# Design review: a nanobody against a nucleotidyl transferase domain-containing protein

The target was a nucleotidyl transferase domain-containing protein from unclassified Candidatus Omnitrophota.

Target sequence: MKAAILCTDYGGRTLSLTANKPKALLPVRGRPIIEFIVRKVQLLEEVDKIFIVTNHRFYSEFKKWQENFFSKKPIDLIDSNTDGLGNNSGVIKWLVFLIEKGKIDDDLIVIDGNNLFDFDLSAFIKFAKGEYSKNVVGVYNLNGKFKSNRFDIVKLDDKKRIVDFLKNSPRGNSLKFVSTCICFFPKEKLFLFKEYINKRGEAEKIDSYLEWLIKKDEVFGFEFHGNWINVRDLDSYTEAIFIF

Starting nanobody, numbered sequentially along the chain: QVQLVESGGGSVQAGGSLRLSCAASGQTSSIFSIGWFRQAPGKEREGVAALIIRSGRTYYADSVKGRFTVSLDNAKNTVYLQMNSLKPEDTALYYCAAMVVDDDSDEVSYLFSYWGQGTQVTVSA

Modelled complex:
Amino acid sequence: MKAAILCTDYGGRTLSLTANKPKALLPVRGRPIIEFIVRKVQLLEEVDKIFIVTNHRFYSEFKKWQENFFSKKPIDLIDSNTDGLGNNSGVIKWLVFLIEKGKIDDDLIVIDGNNLFDFDLSAFIKFAKGEYSKNVVGVYNLNGKFKSNRFDIVKLDDKKRIVDFLKNSPRGNSLKFVSTCICFFPKEKLFLFKEYINKRGEAEKIDSYLEWLIKKDEVFGFEFHGNWINVRDLDSYTEAIFIF
Amino acid sequence: QVQLVESGGGSVQAGGSLRLSCAASGQTSSIFSIGWFRQAPGKEREGVAALIIRSGRTYYADSVKGRFTVSLDNAKNTVYLQMNSLKPEDTALYYCAAMVVDDDSDEVSYLFSYWGQGTQVTVSA
């Protein structure tokens, strides 16, 4: 199985949080966020290679981090400018490029590089590869927390299939789950990324692909428990420092 | 530049309360957030609680949630940590720290770059 960590999103406007720093290299407890992700992924026996996807602007900073980081798994750092994709390429175009250039004929785990979490991925992978490999998205219950309308609500059926994404749902909705952007895709289903690009064009977020994918194939939700933060701004970054 | 001074540490029995203060001075308008950290003997320093100055939002470590409360007195440029239902495990040197934003360079100091000297909290069984 291969892993892809997506470090291409600068996010929206912040108090200079993303001006000159990639979010995935922001330190939490003296370590960059990407290091927490890699430490979780490298514990998966099934993972034989990790790809870190970055845009050209920050490639040298990720390279410097990689040179000073010991990983149990091979890490390939992917620069957006190497094959002329340009600065405005969406995340799905990057995954298609990665799959075709890397000749990936294997199951793929995809993780947003702005994710910080303390849960292990072993149960998620075991669920995803059960009797047959299936599309799976990690979901997280925001119950009891005040959040802005910055998350799309994931609607699950009683078999844990994702049936809808509810955009900008009001606080106090009975729906509880959000996408963590921790995803598993079987090797047999990787061709659907290119089909998405041909029909829809660019996407800034993996969630746009998932919203399309639930109309084409089954996508299951796996509930994570513990702490999860998508680091988007100085507020969420401050929260991350005190939770993790 | 920012200076931080902690006070209010001491010894208390389990179940007791203490209130720590973090007085800020200097370029206090540059402060984005004030955080409380602690370090127990033989352990790494850990985050306890934080307050975002502009929004008033607060964050807490799971180990202290529901027992500790952080608050701001804007008039005194002082952040408080109210510690209730104290446990022996809360024994540590407590620090306040500031994360600042430099408007001129638009650079984010993603570190808590200004630290107080610390104040000792000791909770006996």
């Amino acid at each position: 199985m291969k892993a892809a960590i997506l470090c291409t999103d600068y996010g929206g406007r912040t108090l200079s949080l993303t001006a000159n720093k990639p979010k995935a290299l922001l330190p939490v407890r003296g370590r960059p966020i990407i290091e927490f992700i890699v430490r979780k992924v490298q514990l998966l026996e099934e993972v034989d290679k990790i790809f870190i996807v970055t845009n050209h602007r920050f490639y040298s900073e990720f390279k410097k981090w990689q040179e000073n980081f010991f990983s149990k798994k091979p890490i390939d750092l992917i620069d957006s400018n190497t094959d002329g994709l340009g600065n405005n390429s969406g995340v799905i175009k990057w995954l298609v490029f990665l799959i075709e250039k890397g000749k990936i004929d294997d199951d793929l785990i995809v993780i947003d590089g702005n994710n910080l979490f303390d849960f292990d991925l072993s149960a998620f992978i075991k669920f995803a590869k059960g009797e047959y490999s299936k599309n799976v998205v990690g979901v997280y219950n925001l119950n009891g927390k005040f959040k802005s309308n910055r998350f799309d609500i994931v609607k699950l059926d009683d078999k844990k299939r994702i049936v809808d994404f509810l955009k900008n749902s009001p606080r106090g909705n009975s729906l509880k789950f959000v996408s963590t952007c921790i995803c598993f895709f079987p090797k047999e289903k990787l061709f659907l990324f290119k089909e998405y690009i041909n029909k829809r064009g660019e996407a800034e977020k993996i969630d746009s692909y998932l919203e399309w994918l639930i109309k084409k194939d089954e996508v299951f939700g796996f509930e994570f428990h513990g702490n999860w933060i998508n680091v988007r701004d100085l507020d969420s970054y401050t929260e991350a420092i005190f939770i993790f | 530049q920012v200076q931080l001074v902690e006070s209010g540490g001491g010894s208390v029995q389990a179940g007791g309360s203490l209130r720590l203060s973090c007085a800020a001075s200097g370029q206090t308008s540059s402060i984005f957030s004030i955080g409380w950290f602690r370090q127990a003997p033989g352990k790494e320093r850990e985050g306890v609680a934080a307050l975002i100055i502009r929004s008033g939002r607060t964050y807490y470590a799971d180990s202290v949630k529901g027992r500790f409360t952080v608050s701001l007195d804007n008039a005194k440029n002082t952040v408080y940590l109210q510690m209730n239902s104290l446990k022996p495990e809360d024994t540590a040197l407590y620090y306040c720290a500031a994360m600042v934003v430099d408007d001129d360079s638009d650079e984010v100091s993603y570190l808590f770059s200004y630290w107080g000297q610390g104040t000792q909290v000791t909770v006996s069984a």

All structures and effects on binding described here were predicted by a model, not measured in a laboratory.

## 1. Binder positions 32, 59 and 99

Following mutation of phenylalanine 32 to tyrosine, tyrosine 59 to lysine and methionine 99 to serine, predicted binding was far worse than for the starting design, which remained the running best.

The original side chains had all rested on the target's helical surface: Phe32 (CDR1) on Leu234, Tyr59 (CDR2) on Asp235, Thr238 and Glu239, and Met99 (CDR3) on Tyr237. Making all three more polar probably disrupted that packing, but the variant could not be placed reliably.

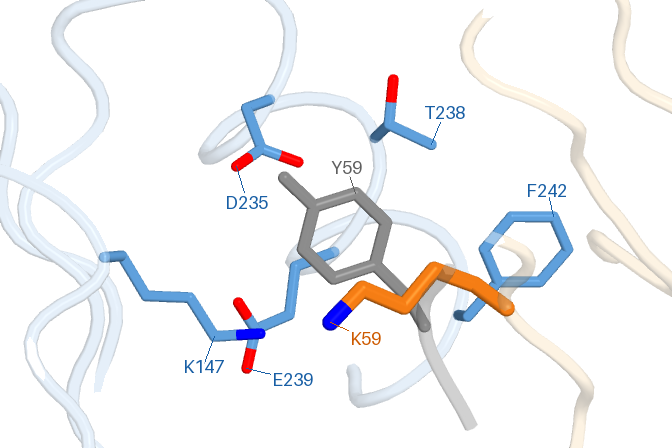
Tyrosine 59 to lysine beside target Asp235, Thr238 and Glu239, with the old side chain gray, the new one orange and target residues blue. Throughout, dashed lines are the polar contacts of just the one model drawn; the text follows the consensus of the predictions, so the two can differ.

## 2. Binder positions 32 and 108

Consider phenylalanine 32 to leucine with valine 108 to glutamine, a pair that greatly worsened predicted binding and was dropped.

Phe32 had lain against target Leu234, while Val108 in CDR3 had grazed that residue and target Ser16. No dependable binding geometry emerged. A smaller side chain and a polar one may have covered the greasy leucine poorly.

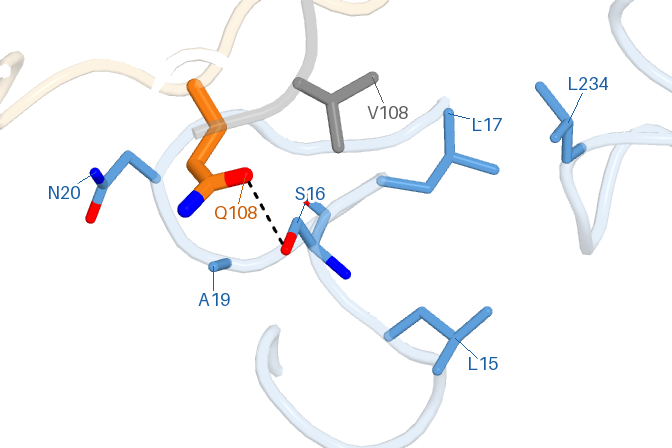
Valine 108 to glutamine near target Ser16 and Leu234.

## 3. Binder positions 107 and 112

The binder carrying glutamate 107 to tyrosine and phenylalanine 112 to tyrosine, both in CDR3, outperformed the running best in predicted binding and replaced it.

Position 107 made no lasting target contact before or after. Tyr112 kept the phenylalanine's contact with target Phe242 but lost target Ile241. The contacts did not explain the gain.

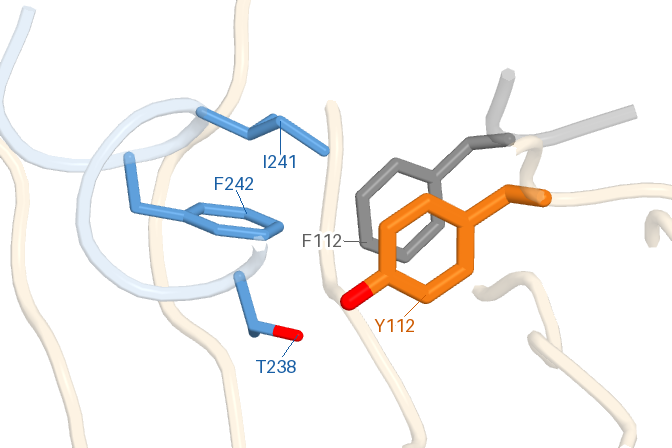
Phenylalanine 112 to tyrosine near target Ile241 and Phe242.

## 4. Binder positions 32, 57, 110 and 112

Per the model, combining phenylalanine 32 to leucine, arginine 57 to glutamine, tyrosine 110 to alanine and tyrosine 112 to phenylalanine severely impaired recognition of the target. None was kept.

The variant's placement was uncertain. Glutamine could not reproduce the salt bridge from Arg57 in CDR2 to target Asp235, and alanine could hardly span target Leu17, Lys21, Leu26 and Tyr237 as Tyr110 had. Phe32's ring, against target Leu234 and Asp235, also went. These losses seemed likelier causes than restoring the starting phenylalanine beside target Phe242.

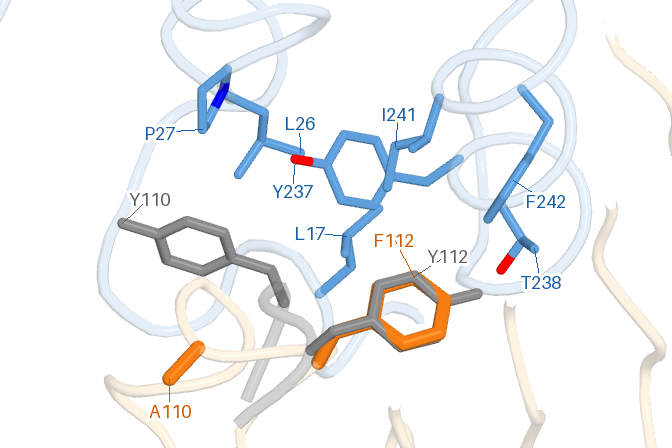
Tyrosine 110 to alanine and tyrosine 112 to phenylalanine, laid onto the earlier design's pose, near target Leu17, Leu26, Tyr237 and Phe242.

## 5. Binder positions 110 and 111

When tyrosine 110 to glycine and leucine 111 to valine were introduced into CDR3, predicted binding weakened sharply, and the running best stood.

The model found no convincing arrangement for the complex. Leu111 had only brushed target Pro27, so the larger loss was probably at 110, where glycine offered nothing to target Leu17, Lys21, Leu26 or Tyr237.

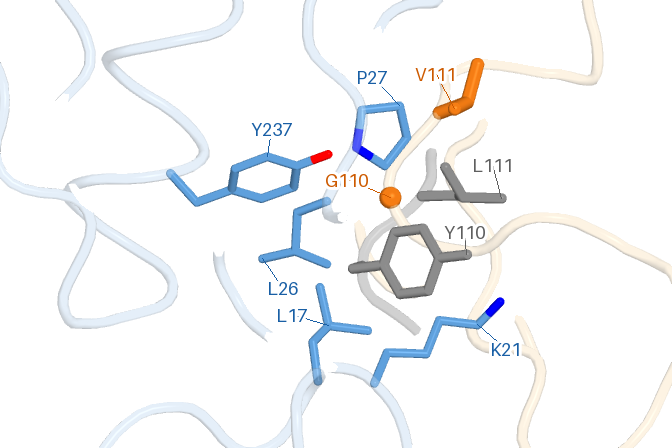
Tyrosine 110 to glycine and leucine 111 to valine near target Lys21, Leu26, Pro27 and Tyr237.

## 6. Binder positions 50, 59, 101 and 108

The variant with alanine 50 to valine, tyrosine 59 to phenylalanine, valine 101 to leucine and valine 108 to glutamine lost a great deal of predicted affinity and was discarded.

The binder shifted. Val50 in CDR2 touched target Thr238 as well as Phe242, and Leu101 in CDR3 met target Leu234 more firmly. However, Phe59, lacking a hydroxyl, lost the hydrogen bond to target Asp235 and the contact with Thr238, keeping only Glu239. Gln108 let go of target Ser16 and Leu234, and Phe32 left target Asp235. The added bulk apparently did not compensate.

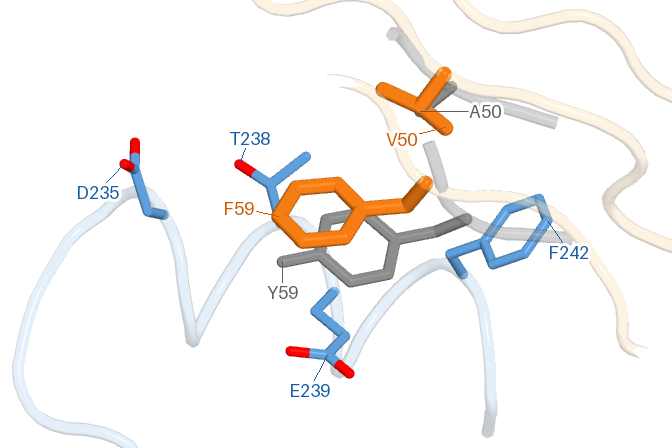
Tyrosine 59 to phenylalanine and alanine 50 to valine near target Asp235, Thr238, Glu239 and Phe242.

## 7. Binder positions 107, 110 and 111

Following tyrosine 107 to leucine, tyrosine 110 to aspartate and leucine 111 to glycine, the target was predicted to be bound better, making this the running best.

CDR3 redistributed its contacts. Position 107, previously disengaged, now nestled against target Leu17, Leu234 and Tyr237. Asp110 formed a salt bridge with target Lys21 and touched Pro27, while Gly111 traded a light contact with target Pro27 for light ones with Tyr237 and Ile241. The aromatic ring at 110 was therefore dispensable here, plausibly because leucine took over some of its packing while aspartate complemented the lysine's charge.

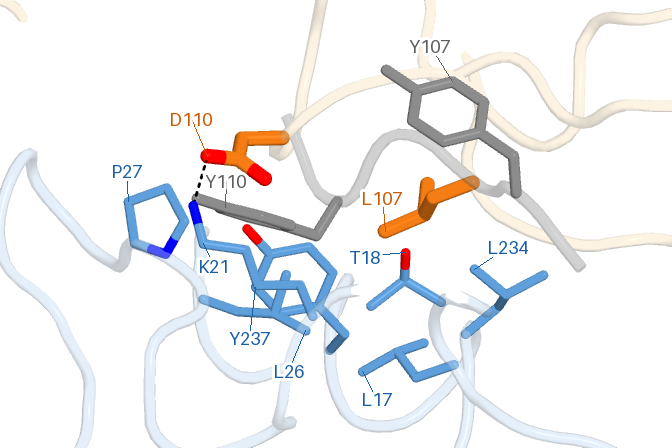
Tyrosine 110 to aspartate and tyrosine 107 to leucine, with the old binder laid onto the new pose, near target Leu17, Lys21 and Tyr237.

## 8. Binder positions 56 and 109

Consider glycine 56 to leucine in CDR2 with serine 109 to glycine in CDR3, which together improved predicted binding and were carried forward.

Neither position touched the target consistently, before or after, although binder Tyr59 gained a contact with target Ile243. Any benefit was presumably indirect, perhaps through loop shape.

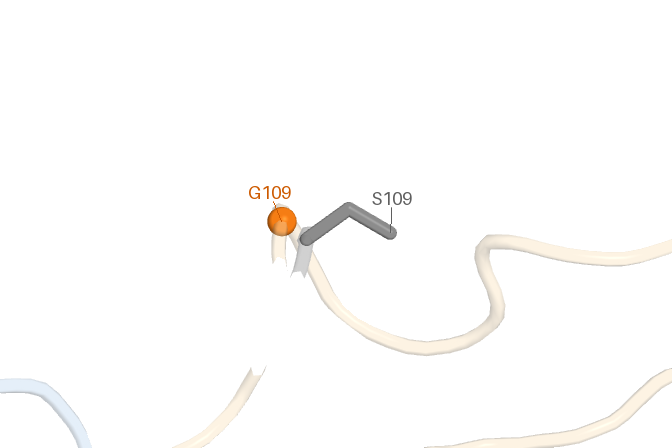
Serine 109 to glycine, with no target residue close enough to be drawn.

## 9. Binder positions 28, 105, 106 and 112

Carrying threonine 28 to isoleucine, serine 105 to glycine, aspartate 106 to leucine and tyrosine 112 to leucine, this design outperformed the running best in predicted binding and succeeded it.

In CDR3, Asp106 had skimmed target Ser16, Leu17 and Ala19, whereas Leu106 settled against Thr18 and Ala19, an uncharged patch that may suit a nonpolar side chain. Leu112 held target Ile241 and Phe242, as Tyr112 by then did. Position 28 in CDR1 stayed disengaged, and 105 still only grazed target Leu234.

Elsewhere, binder Ser33 gained a hydrogen bond to target Thr238, and Tyr59 hydrogen-bonded to the backbone of target Asp235. Framework Phe37 lost target Ile241, and Leu107 lost target Leu234. No single mutation could be credited.

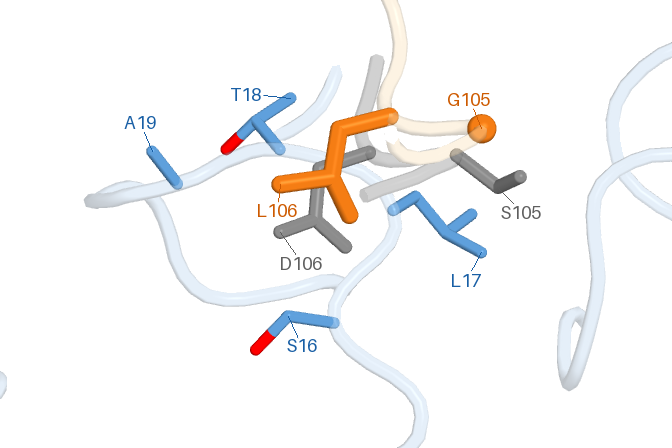
Aspartate 106 to leucine and serine 105 to glycine near target Ser16, Leu17, Thr18 and Ala19.

## 10. Binder positions 106 and 107

Per the model, leucine 106 to tyrosine with leucine 107 to valine left recognition about the same, so the running best stayed.

Tyr106 added target Leu17 to its contacts with Thr18 and Ala19. Val107 kept the backbone hydrogen bond that Leu107 made with target Leu17, and leaned on that residue instead of Thr18 and Tyr237. Asp110 lost target Pro27. The gains and losses may have cancelled.

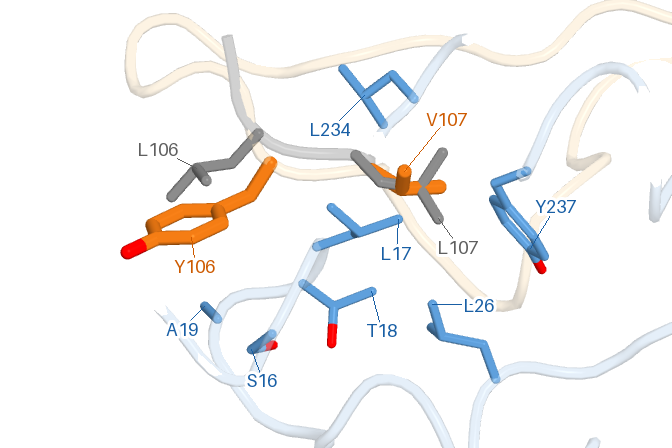
Leucine 107 to valine and leucine 106 to tyrosine near target Leu17, Thr18, Ala19 and Tyr237.

## 11. Binder positions 56 and 112

When leucine 56 to glycine and leucine 112 to tyrosine were introduced, predicted binding stayed about the same, and neither reversion was adopted.

Position 56 remained disengaged, and both side chains at 112 covered target Ile241 and Phe242. Phe37 regained target Ile241 and Tyr59 its earlier hydrogen bond to target Asp235, while Ser33 lost target Thr238 and Ile52 lost target Asp235. Neither leucine appeared essential.

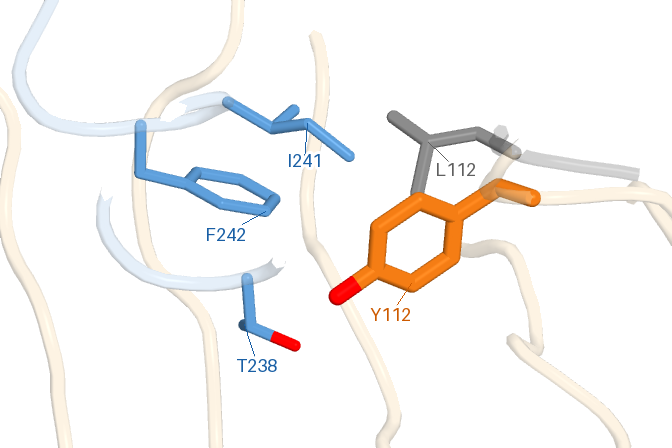
Leucine 112 to tyrosine near target Thr238, Ile241 and Phe242.

## 12. Binder positions 32 and 107

The variant with phenylalanine 32 to valine and leucine 107 to tyrosine lost much of its predicted affinity and was set aside.

Val32 reached target Leu234 but no longer Asp235. Tyr107 contacted target Leu17 and Tyr237 but lost the backbone hydrogen bond. Both it and Leu106 left target Thr18, and Asp110's salt bridge to target Lys21 broke. New contacts from Ile52 to target Leu234 and Arg57 to target Asp235 did not make up for this. Tyrosine, acceptable at 107 while disengaged, may have been too bulky for the rearranged loop, though Val32 could equally have been responsible.

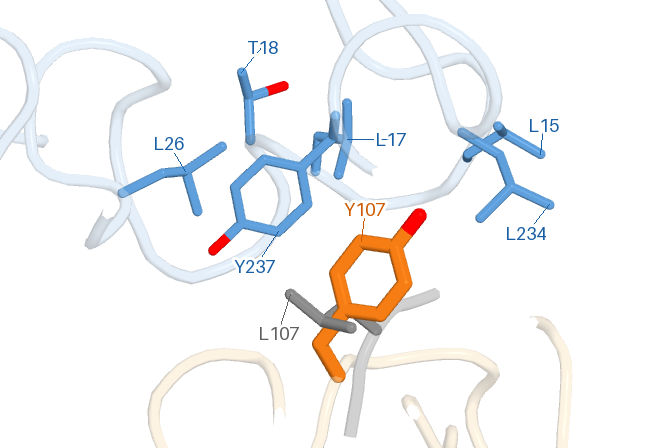
Leucine 107 to tyrosine near target Leu17, Thr18 and Tyr237.

## 13. Binder positions 50 and 110

Following alanine 50 to serine and aspartate 110 to valine, predicted binding was worse than for the running best, which was retained.

Val110 touched target Lys21 and Pro27 but, being uncharged, could not keep the salt bridge. Ser50 still met target Phe242, now bringing a hydroxyl near a nonpolar ring. Either change could have cost affinity.

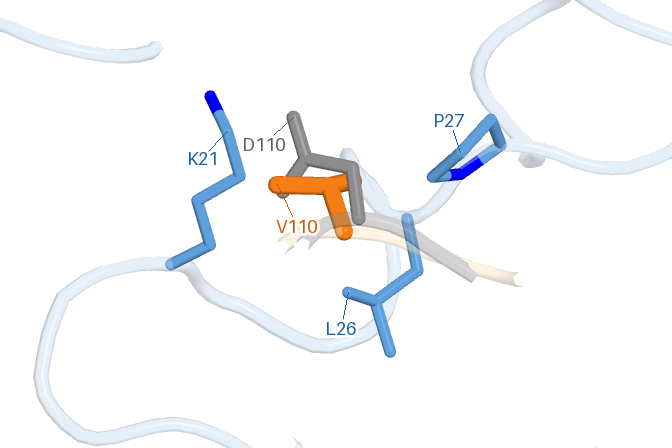
Aspartate 110 to valine near target Lys21, Leu26 and Pro27.

## 14. Binder positions 107 and 112

Consider leucine 107 to isoleucine with leucine 112 to tyrosine, which worsened predicted binding and was not kept.

Ile107 preserved leucine's backbone hydrogen bond and contacts, adding packing against target Leu17 and Leu234. Tyr112 still covered target Ile241 and Phe242, while Leu106 gained target Leu17. The changes at Phe37, Ser33 and Ile52 repeated those of design 11, which had held level. That cast some suspicion on isoleucine, but the contacts gave no clear reason.

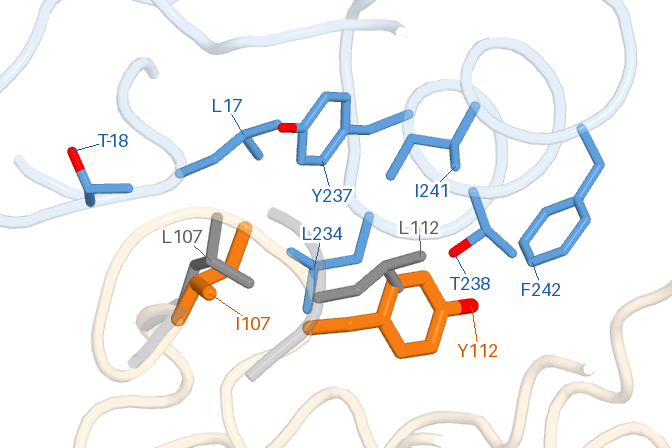
Leucine 107 to isoleucine and leucine 112 to tyrosine near target Leu17, Leu234, Tyr237 and Phe242.

## 15. Binder positions 52, 59, 97 and 112

The binder carrying isoleucine 52 to glutamate, tyrosine 59 to glutamate, alanine 97 to glycine and leucine 112 to glutamate fell far short of the running best in predicted binding and was dropped.

It had no trustworthy placement. Ile52 and Tyr59 in CDR2 had covered the target's Asp235, Thr238, Glu239 and Ile243, where acidic replacements would probably be repelled. Glu112 would put a charge against nonpolar target Ile241 and Phe242. Ala97 in CDR3 had only brushed target Phe242.

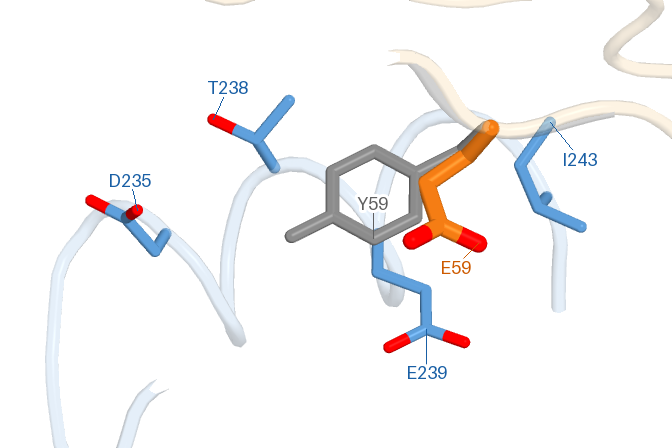
Tyrosine 59 to glutamate, laid onto the earlier design's pose, near target Asp235, Thr238, Glu239 and Ile243.

## The best design and what the target wanted

Design 9 was the best overall, with a confidently modelled interface and far better predicted binding than the start. It carried Ile28, Leu56, Gly105, Leu106, Leu107, Gly109, Asp110, Gly111 and Leu112.

Final sequence: QVQLVESGGGSVQAGGSLRLSCAASGQISSIFSIGWFRQAPGKEREGVAALIIRSLRTYYADSVKGRFTVSLDNAKNTVYLQMNSLKPEDTALYYCAAMVVDDDGLLVGDGLSYWGQGTQVTVSA

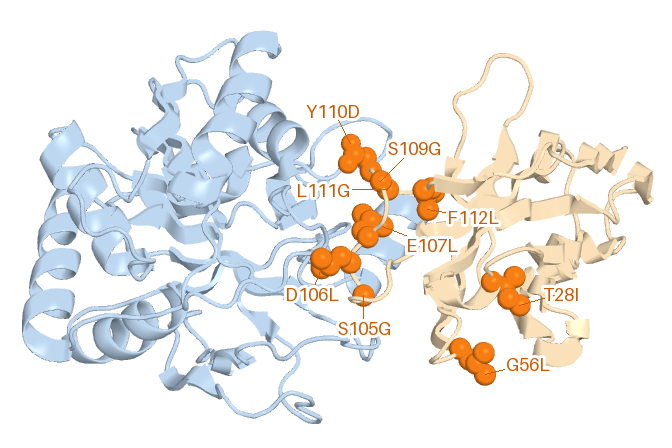
The whole final complex, with the target pale blue, the binder pale orange and side chains that differ from the start as orange spheres.

Because mutations always came in groups, each preference was an inference. On the target's helical surface, the predictions favored Phe32 against Leu234, Met99 against Tyr237, and Ile52 and Ser33 at Thr238. They favored a positive Arg57 and a hydrogen-bonding Tyr59 at target Asp235. Target Phe242 suited nonpolar partners: Phe37, a small Ala50, and leucine or an aromatic ring at 112.

Along the target's loops, the predictions favored leucine or tyrosine at 106 against Thr18 and Ala19, leucine at 107 with a backbone hydrogen bond to Leu17, and aspartate at 110 opposite Lys21.

Every design that replaced binder Phe32 or Tyr59, placed glutamine at 108, or cut 110 down to alanine or glycine was predicted to bind far worse. The predictions also argued against acidic side chains facing the target's Asp235 and Glu239, and against charge beside its Ile241 and Phe242.